Scientist: The target is a cyclophilin TM1367-like domain-containing protein: MPTPVRLVIEGLELLGHLDESPAGRALAVRLPLAWSAQRWGREYYGPLDQPVGEPAGEGRQEMAVGELAYHPESGLLCLFFGPTPMSRGDEPRAAFPVLPVGKLEGDWEALAALGPQAEGRLEAR

The starting binder is a nanobody, numbered sequentially along its chain: EVQLVESGGGTVQPGGSLRLSCEVSGTLLPDNVLGWDRQAPGKQRELVATINSEGYTHYADSVKGRFAISRDKDKNTVYLEMNNLKPEDTAVYYCDVTQINPKRGTIDSSWGQGTQVTVSS

Predicted complex (target, then binder):
């Protein structure tokens, strides 16, 4: 059972889900979570306001537009919405392997118009 | 500790060309991204171009086809060739480095002090 979520970031609202992976479930049981993110290409990444435990899983660097991912060792939540400086083409690409945890939909150009730092909140819906 | 020093800025007429250089000193991690940002008066700093350690490049749409980024792997120097310059390219241009530590999961950025580029008739 994926967890329906909303991400509110600087007044924008993105809707989607957390998946049933161990990391997706670890995030879901701790919602709502505050998120202090910074920009890196067409990615926002940054720490959550509380740790979400130790989830198992295999990370990857190649991501999809709209995909959420989590890096347990650093506690970073990542939202990919286009190429990053690590990309080899048009694909979103993380700097290091991250655990996919879900996917959002929304207005990516509006998200891209936000500044170098952004505050967000991930909530169950 | 990493230091970045930009050079090559100046004033040119529309349609002109400039080549910016950035010397990067200090120890770089193997996974790094070198790049250029710019900031025009009253605007937010924006990414112009990046080149990663594998040689892949990325450009802002506003400069694609006119600007070219390159790096000298032996000297840790990054260049930005700017062609067909327009008044909207007027800005302070900053060299940056982003260092990636995959073991620690960290991304750390540093910037230089910038070099002014002015495009005016």
């Amino acid at each position: 059972m994926p967890t329906p979520v909303r991400l509110v970031i600087e007044g924008l609202e993105l809707l989607g889900h957390l998946d049933e992976s161990p990391a997706g479930r670890a995030l879901a049981v701790r919602l709502p979570l505050a998120w202090s993110a910074q920009r890196w290409g067409r990615e926002y990444y940054g720490p959550l306001d509380q740790p979400v435990g130790e989830p198992a899983g295999e990370g990857r660097q190649e991501m999809a537009v709209g995909e959420l991912a989590y890096h347990p060792e650093s506690g970073l939540l990542c939202l990919f919405f286009g190429p990053t400086p690590m990309s080899r083409g048009d694909e979103p690409r993380a700097a290091f392997p991250v655990l996919p945890v879900g996917k959002l939909e929304g207005d990516w150009e509006a998200l891209a118009a936000l500044g170098p730092q952004a505050e967000g909140r991930l909530e169950a819906r | 500790e990493v230091q970045l020093v930009e050079s090559g800025g100046g004033t040119v007429q529309p349609g002109g060309s400039l080549r910016l250089s950035c010397e990067v000193s200090g120890t770089l991690l193997p996974d790094n991204v070198l790049g250029w940002d710019r900031q025009a008066p009253g605007k937010q700093r924006e990414l112009v171009a990046t080149i990663n350690s594998e040689g892949y490049t990325h450009y802002a749409d506003s400069v694609k086809g006119r600007f070219a980024i390159s790096r000298d792997k032996d000297k840790n120097t990054v260049y930005l060739e700017m062609n067909n310059l327009k008044p909207e390219d007027t800005a302070v241009y900053y060299c940056d480095v982003t260092q990636i530590n995959p073991k620690r999961g960290t991304i750390d950025s540093s910037w230089g002090q910038g070099t002014q580029v002015t495009v005016s008739s």

All structures and effects here come from computation, not experiment.

Is I100V/R104S/G105Y in the binder favourable or unfavourable for binding?

Colleague: Unfavourable, by prediction. In the binder's CDR3 loop, I100 rests against target W40, M86 and A95, while the shorter valine keeps only A95. S104 gives up a faint touch on target S74. Y105 gains packing against target H71 and E73, apparently too little to compensate. The starting sequence remains the working design.

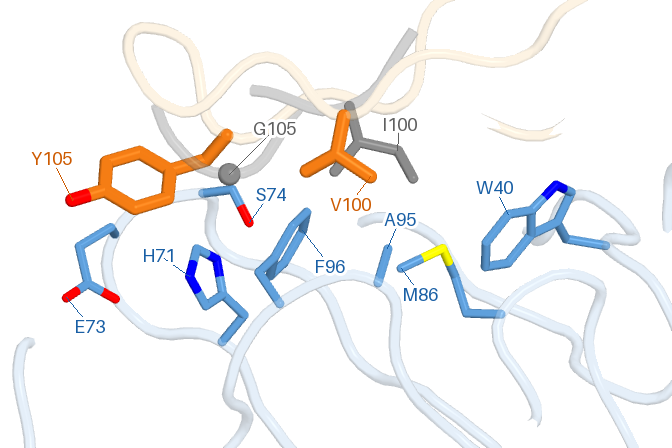
I100V and G105Y near target W40, H71, E73, M86 and A95, with old side chains gray, new ones orange and target residues blue. Here and below, any dashes link polar atoms that lie close in one sampled model; only those that persist from model to model count as bonds in the text.

Scientist: Is it a worse binder after N52R/T98V/G105L?

Colleague: Yes, it is predicted to bind far worse. Binder N52 normally hydrogen-bonds to the backbone of target P85, and binder T98 lies against target W40. This candidate cannot be placed reliably, so its contacts cannot show which substitution is responsible.

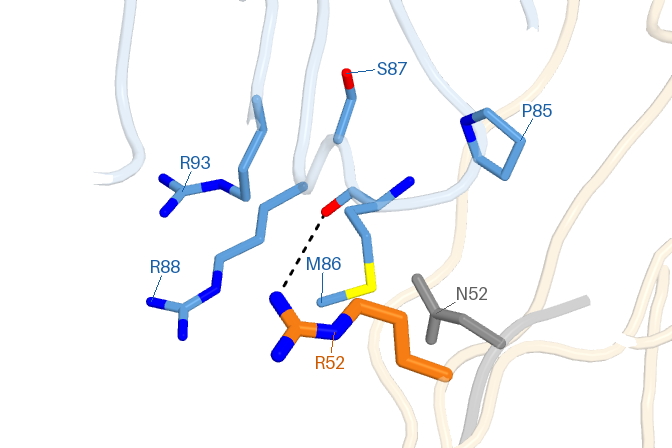
N52R near target P85, M86, S87 and R88.

Scientist: Does H58N/T98Y/G105F bind more tightly than the working design?

Colleague: Yes, more tightly in the prediction, and all three substitutions carry forward. Where glycine only grazed the target, F105 packs against its H71, E73 and F96. Binder Y98 keeps the contact with target W40, and binder I107 trades target F96 for W40. N58 gives up histidine's packing on target P85 and S87 and its backbone hydrogen bond to S87. The added aromatic surface plausibly outweighs that loss.

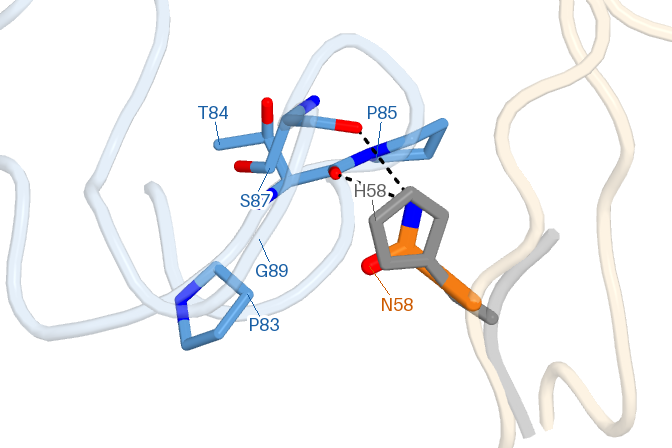
H58N near target P83, P85, S87 and G89.

Scientist: Does Y98V/F105N/T106V hold on to the target more tightly?

Colleague: Seemingly not; its modelled grip loosens greatly. V98 does not reach target W40, N105 keeps only target H71, and V106 loses a slight touch on target F96. Binder I107 also leaves target W40 and Y45. Removing both rings probably strips away much of CDR3's packing surface.

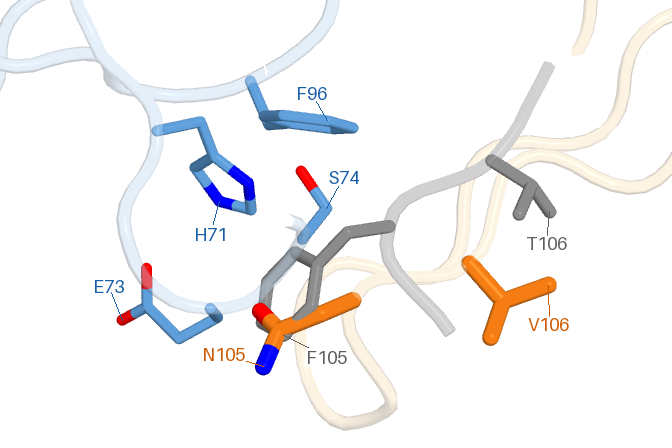
F105N and T106V near target H71, E73, S74 and F96.

Scientist: What is the expected outcome of E54Q/Y98V/I107P?

Colleague: Much weaker predicted binding, with no dependable bound arrangement. Glutamine lacks the charge behind binder E54's salt bridge to target R88, and valine removes a ring from beside target W40. Proline may distort the loop where binder I107 meets target W40, Y45 and A95. Any of these could contribute.

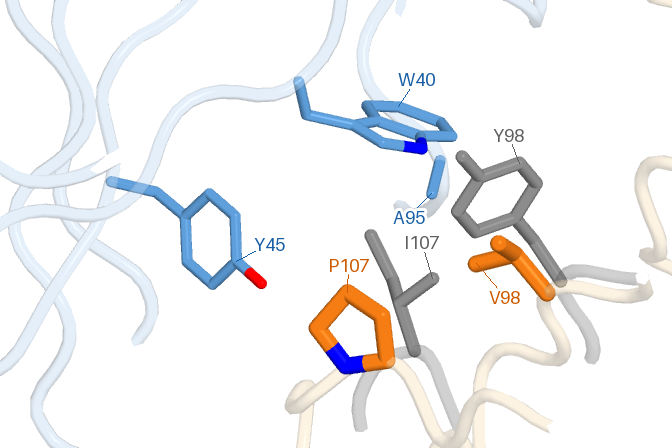
I107P and Y98V near target W40, Y45 and A95.

Scientist: Should I prioritize N52T/Y98W when choosing which binders to make?

Colleague: Yes, predicted binding rises, and this becomes the working design. W98 spans target W40 and P85, where tyrosine met only W40. T52 exchanges a backbone hydrogen bond to target P85 for packing against M86. Binder V33 also gains target M86, and binder N58 hydrogen-bonds to the backbone of target G89. Together, the substitutions seem to fit this nonpolar patch more closely.

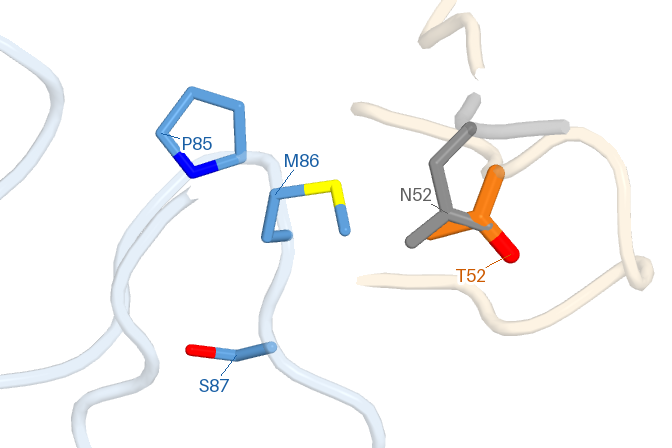
N52T near target P85, M86 and S87.

Scientist: Is W98Y/S109F favourable or unfavourable?

Colleague: Strongly unfavourable, as computed. Y98 still meets target W40 and P85, and binder position 109 has no lasting target contact with either side chain. Elsewhere, binder T50 loses target P85 and binder N58 loses its bond to target G89, suggesting an indirect change in fit.

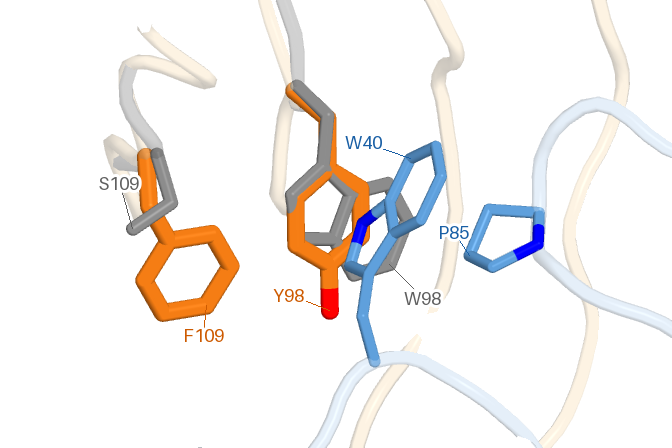
W98Y and S109F with target W40 and P85.

Scientist: Is the binder worse than the working design after W98Y/N101Y/S109F?

Colleague: Yes, it is expected to bind far worse. Y98 retains target W40 and P85, while binder positions 101 and 109 make no stable contact before or after. The contacts do not explain the drop.

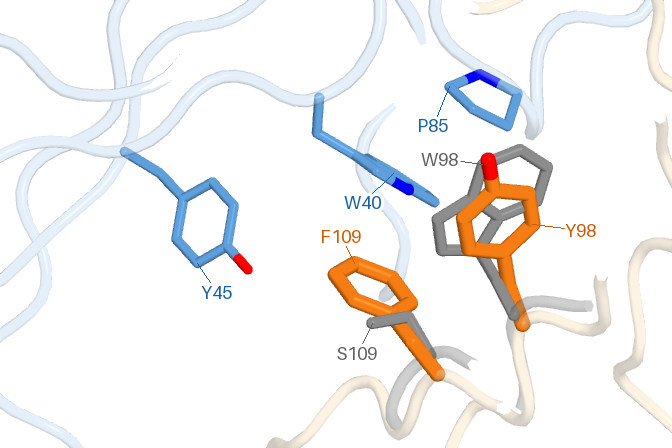
W98Y and S109F with target W40, Y45 and P85.

Scientist: Does E54D/W98Y bind more tightly than the working design?

Colleague: No, less tightly in the model. Aspartate keeps the negative charge but is shorter, and the salt bridge to target R88 fades to a marginal contact. Y98 keeps tryptophan's partners, though binder T52 loses target M86. A new salt bridge from binder K64 to target D90 apparently cannot make up the difference.

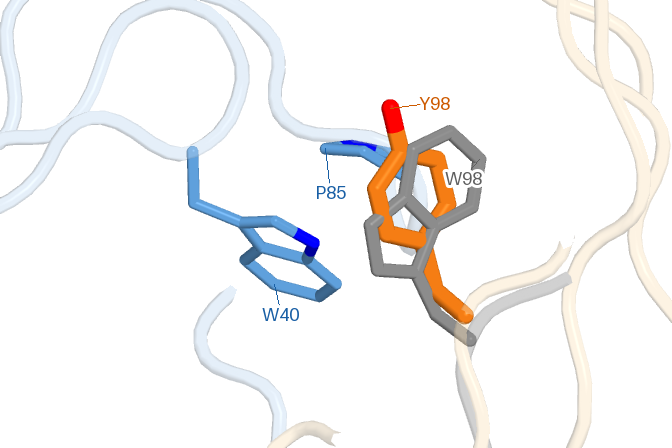
W98Y beside target W40 and P85.

Scientist: Does W98Y/N101S/K103D hold on more firmly?

Colleague: Seemingly not; its predicted grip loosens. Binder positions 101 and 103 form no regular contact either way, and Y98 still touches target W40 and P85. The contacts give no clear cause, but every candidate restoring tyrosine falls behind, suggesting that tryptophan's broader ring fills this site better.

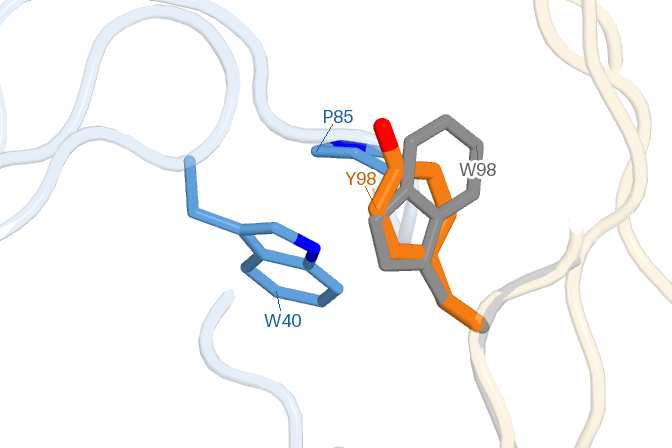
W98Y with target W40 and P85.

Scientist: What should I expect from W98I/T106Y/I107V?

Colleague: Binding is predicted to fall sharply, and no reliable complex emerges. The substitutions shrink binder W98 and I107, which both lean on target W40, and add bulk where binder T106 skims target F96. Lost packing or crowding could be responsible.

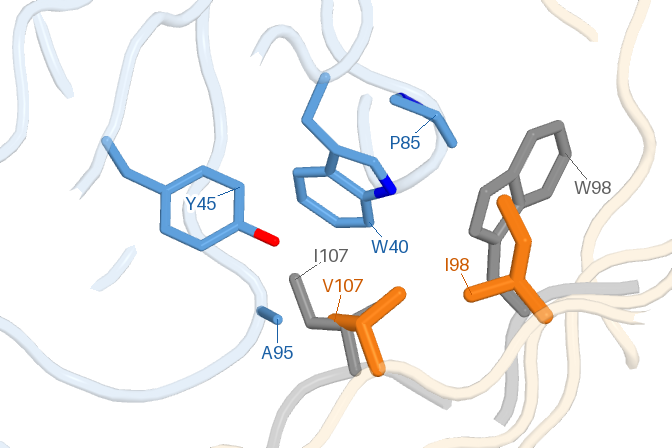
I107V and W98I near target W40, Y45, P85 and A95.

Scientist: Should I prioritize L34M/T57I?

Colleague: There is no particular reason to; predicted binding is about the same. Neither binder position engages the target consistently, before or after, which fits a neutral result. The working design keeps L34 and T57.

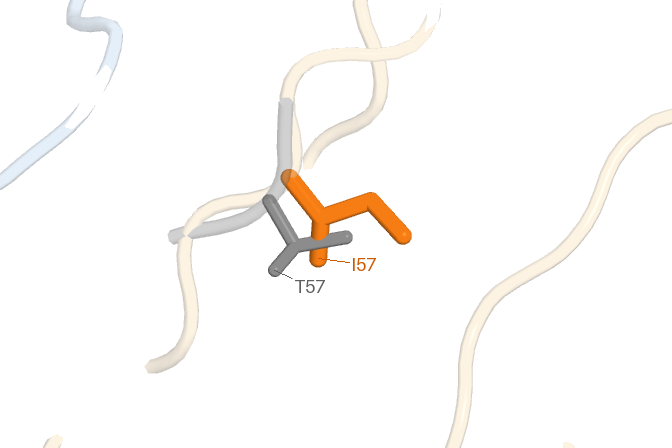
T57I, with no target residue close enough to draw.

Scientist: Is T57I/S109F favourable or unfavourable?

Colleague: Strongly unfavourable in the prediction. Neither position holds a target contact with its old or new side chain, yet binder I100 loses target W40. Since T57I is tolerated alongside L34M, suspicion falls on S109F, whose bulk may shift CDR3.

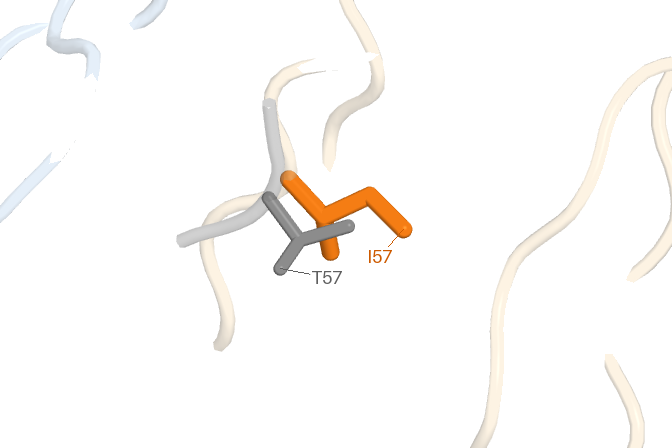
T57I in the binder, with no target residue within drawing range.

Scientist: Is it a worse binder after D31E/S109F?

Colleague: Yes, modelled binding is worse. E31 loses aspartate's light touch on target M86, and binder W98 slips off target P85. F109 again has no firm target contact, so any harm it does is probably indirect.

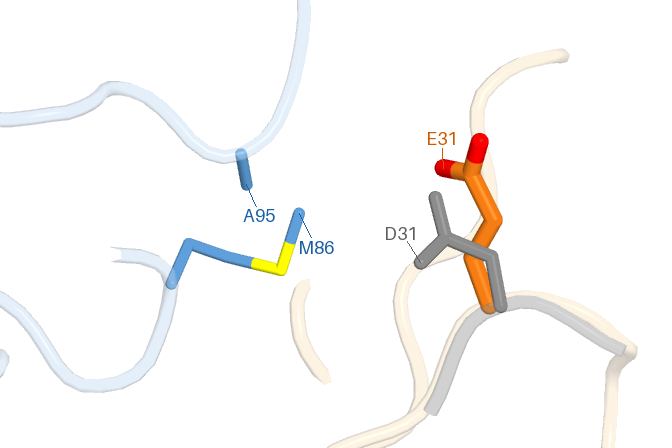
D31E near target M86 and A95.

Scientist: Does T50H/I107M bind more tightly than the working design?

Colleague: No, it is computed to bind less tightly. H50 keeps target P85, and M107 adds target Y45 to W40 and A95. Binder N58 swaps its bond to target G89 for backbone bonds to P85 and S87, plus packing against S87. However, binder I100 loses target W40. That loss may matter more than the gains, although the contacts do not settle it.

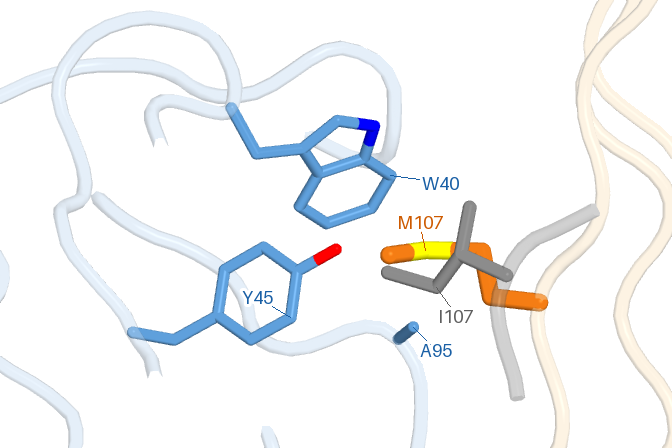
I107M near target W40, Y45 and A95.

Scientist: Does T52R/Y56R/I107F hold on more tightly?

Colleague: Seemingly not; its predicted grip is far looser, and its placement is uncertain. In the working design, T52 meets target M86 and Y56 lies against target R88, so two arginines here could be repelled by R88. Phenylalanine may also fit poorly where binder I107 meets target W40 and A95.

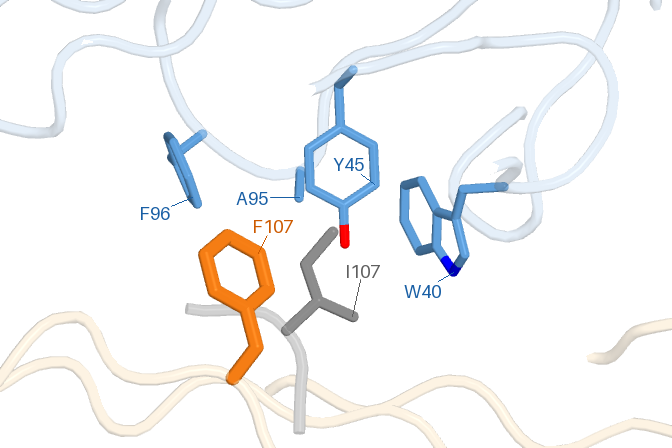
I107F, with the variant laid onto the earlier design's pose, near target W40, Y45, A95 and F96.

Scientist: What is the expected outcome of T50V/I100F/I107T?

Colleague: Greatly diminished binding is predicted, without a trustworthy bound structure. Valine removes a hydroxyl from binder position 50, beside target P85. F100 may crowd the site formed by target W40, M86 and A95, while T107 puts a smaller, polar group where isoleucine covers target W40 and A95. Their effects cannot be separated.

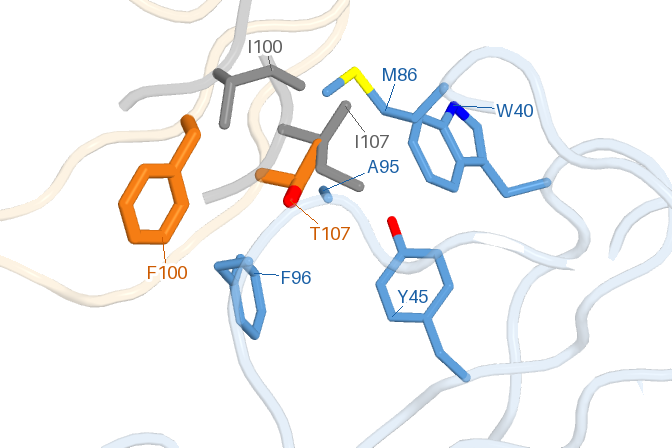
I100F and I107T near target W40, Y45, M86, A95 and F96.

Scientist: Which design comes out best overall?

Colleague: The one carrying N52T/H58N/T98W/G105F relative to the start. It is predicted to bind far better than the starting nanobody, with moderate confidence in the modelled interface.

Its sequence is: EVQLVESGGGTVQPGGSLRLSCEVSGTLLPDNVLGWDRQAPGKQRELVATITSEGYTNYADSVKGRFAISRDKDKNTVYLEMNNLKPEDTAVYYCDVWQINPKRFTIDSSWGQGTQVTVSS

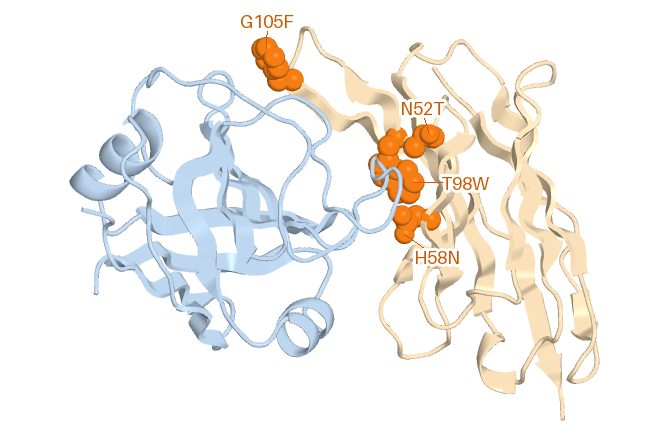
The whole final complex, with the target pale blue, the binder pale orange and side chains that differ from the start as orange spheres.

Scientist: What does this target want from a binder?

Colleague: The predictions favor a hydrophobic CDR3 gathered around target W40. That means tryptophan at binder position 98 to span target W40 and P85, isoleucines at binder 100 and 107 to cover target W40 and A95, and phenylalanine at binder 105 against target H71, E73 and F96.

Along the target's loop from P85 to G89, they favor compact binder residues, V33, T50 and T52, against target P85 and M86. Binder E54 supplies a negative charge with enough reach for target R88, binder Y56 packs against that same arginine, and binder N58 offers a hydrogen bond to the backbone of target G89.

They argue against smaller aliphatic residues at binder 98, replacing either isoleucine, arginine at 52 or 56, shortening or neutralizing E54, and phenylalanine at 109. Every candidate combines substitutions, so these preferences for individual positions remain inferences.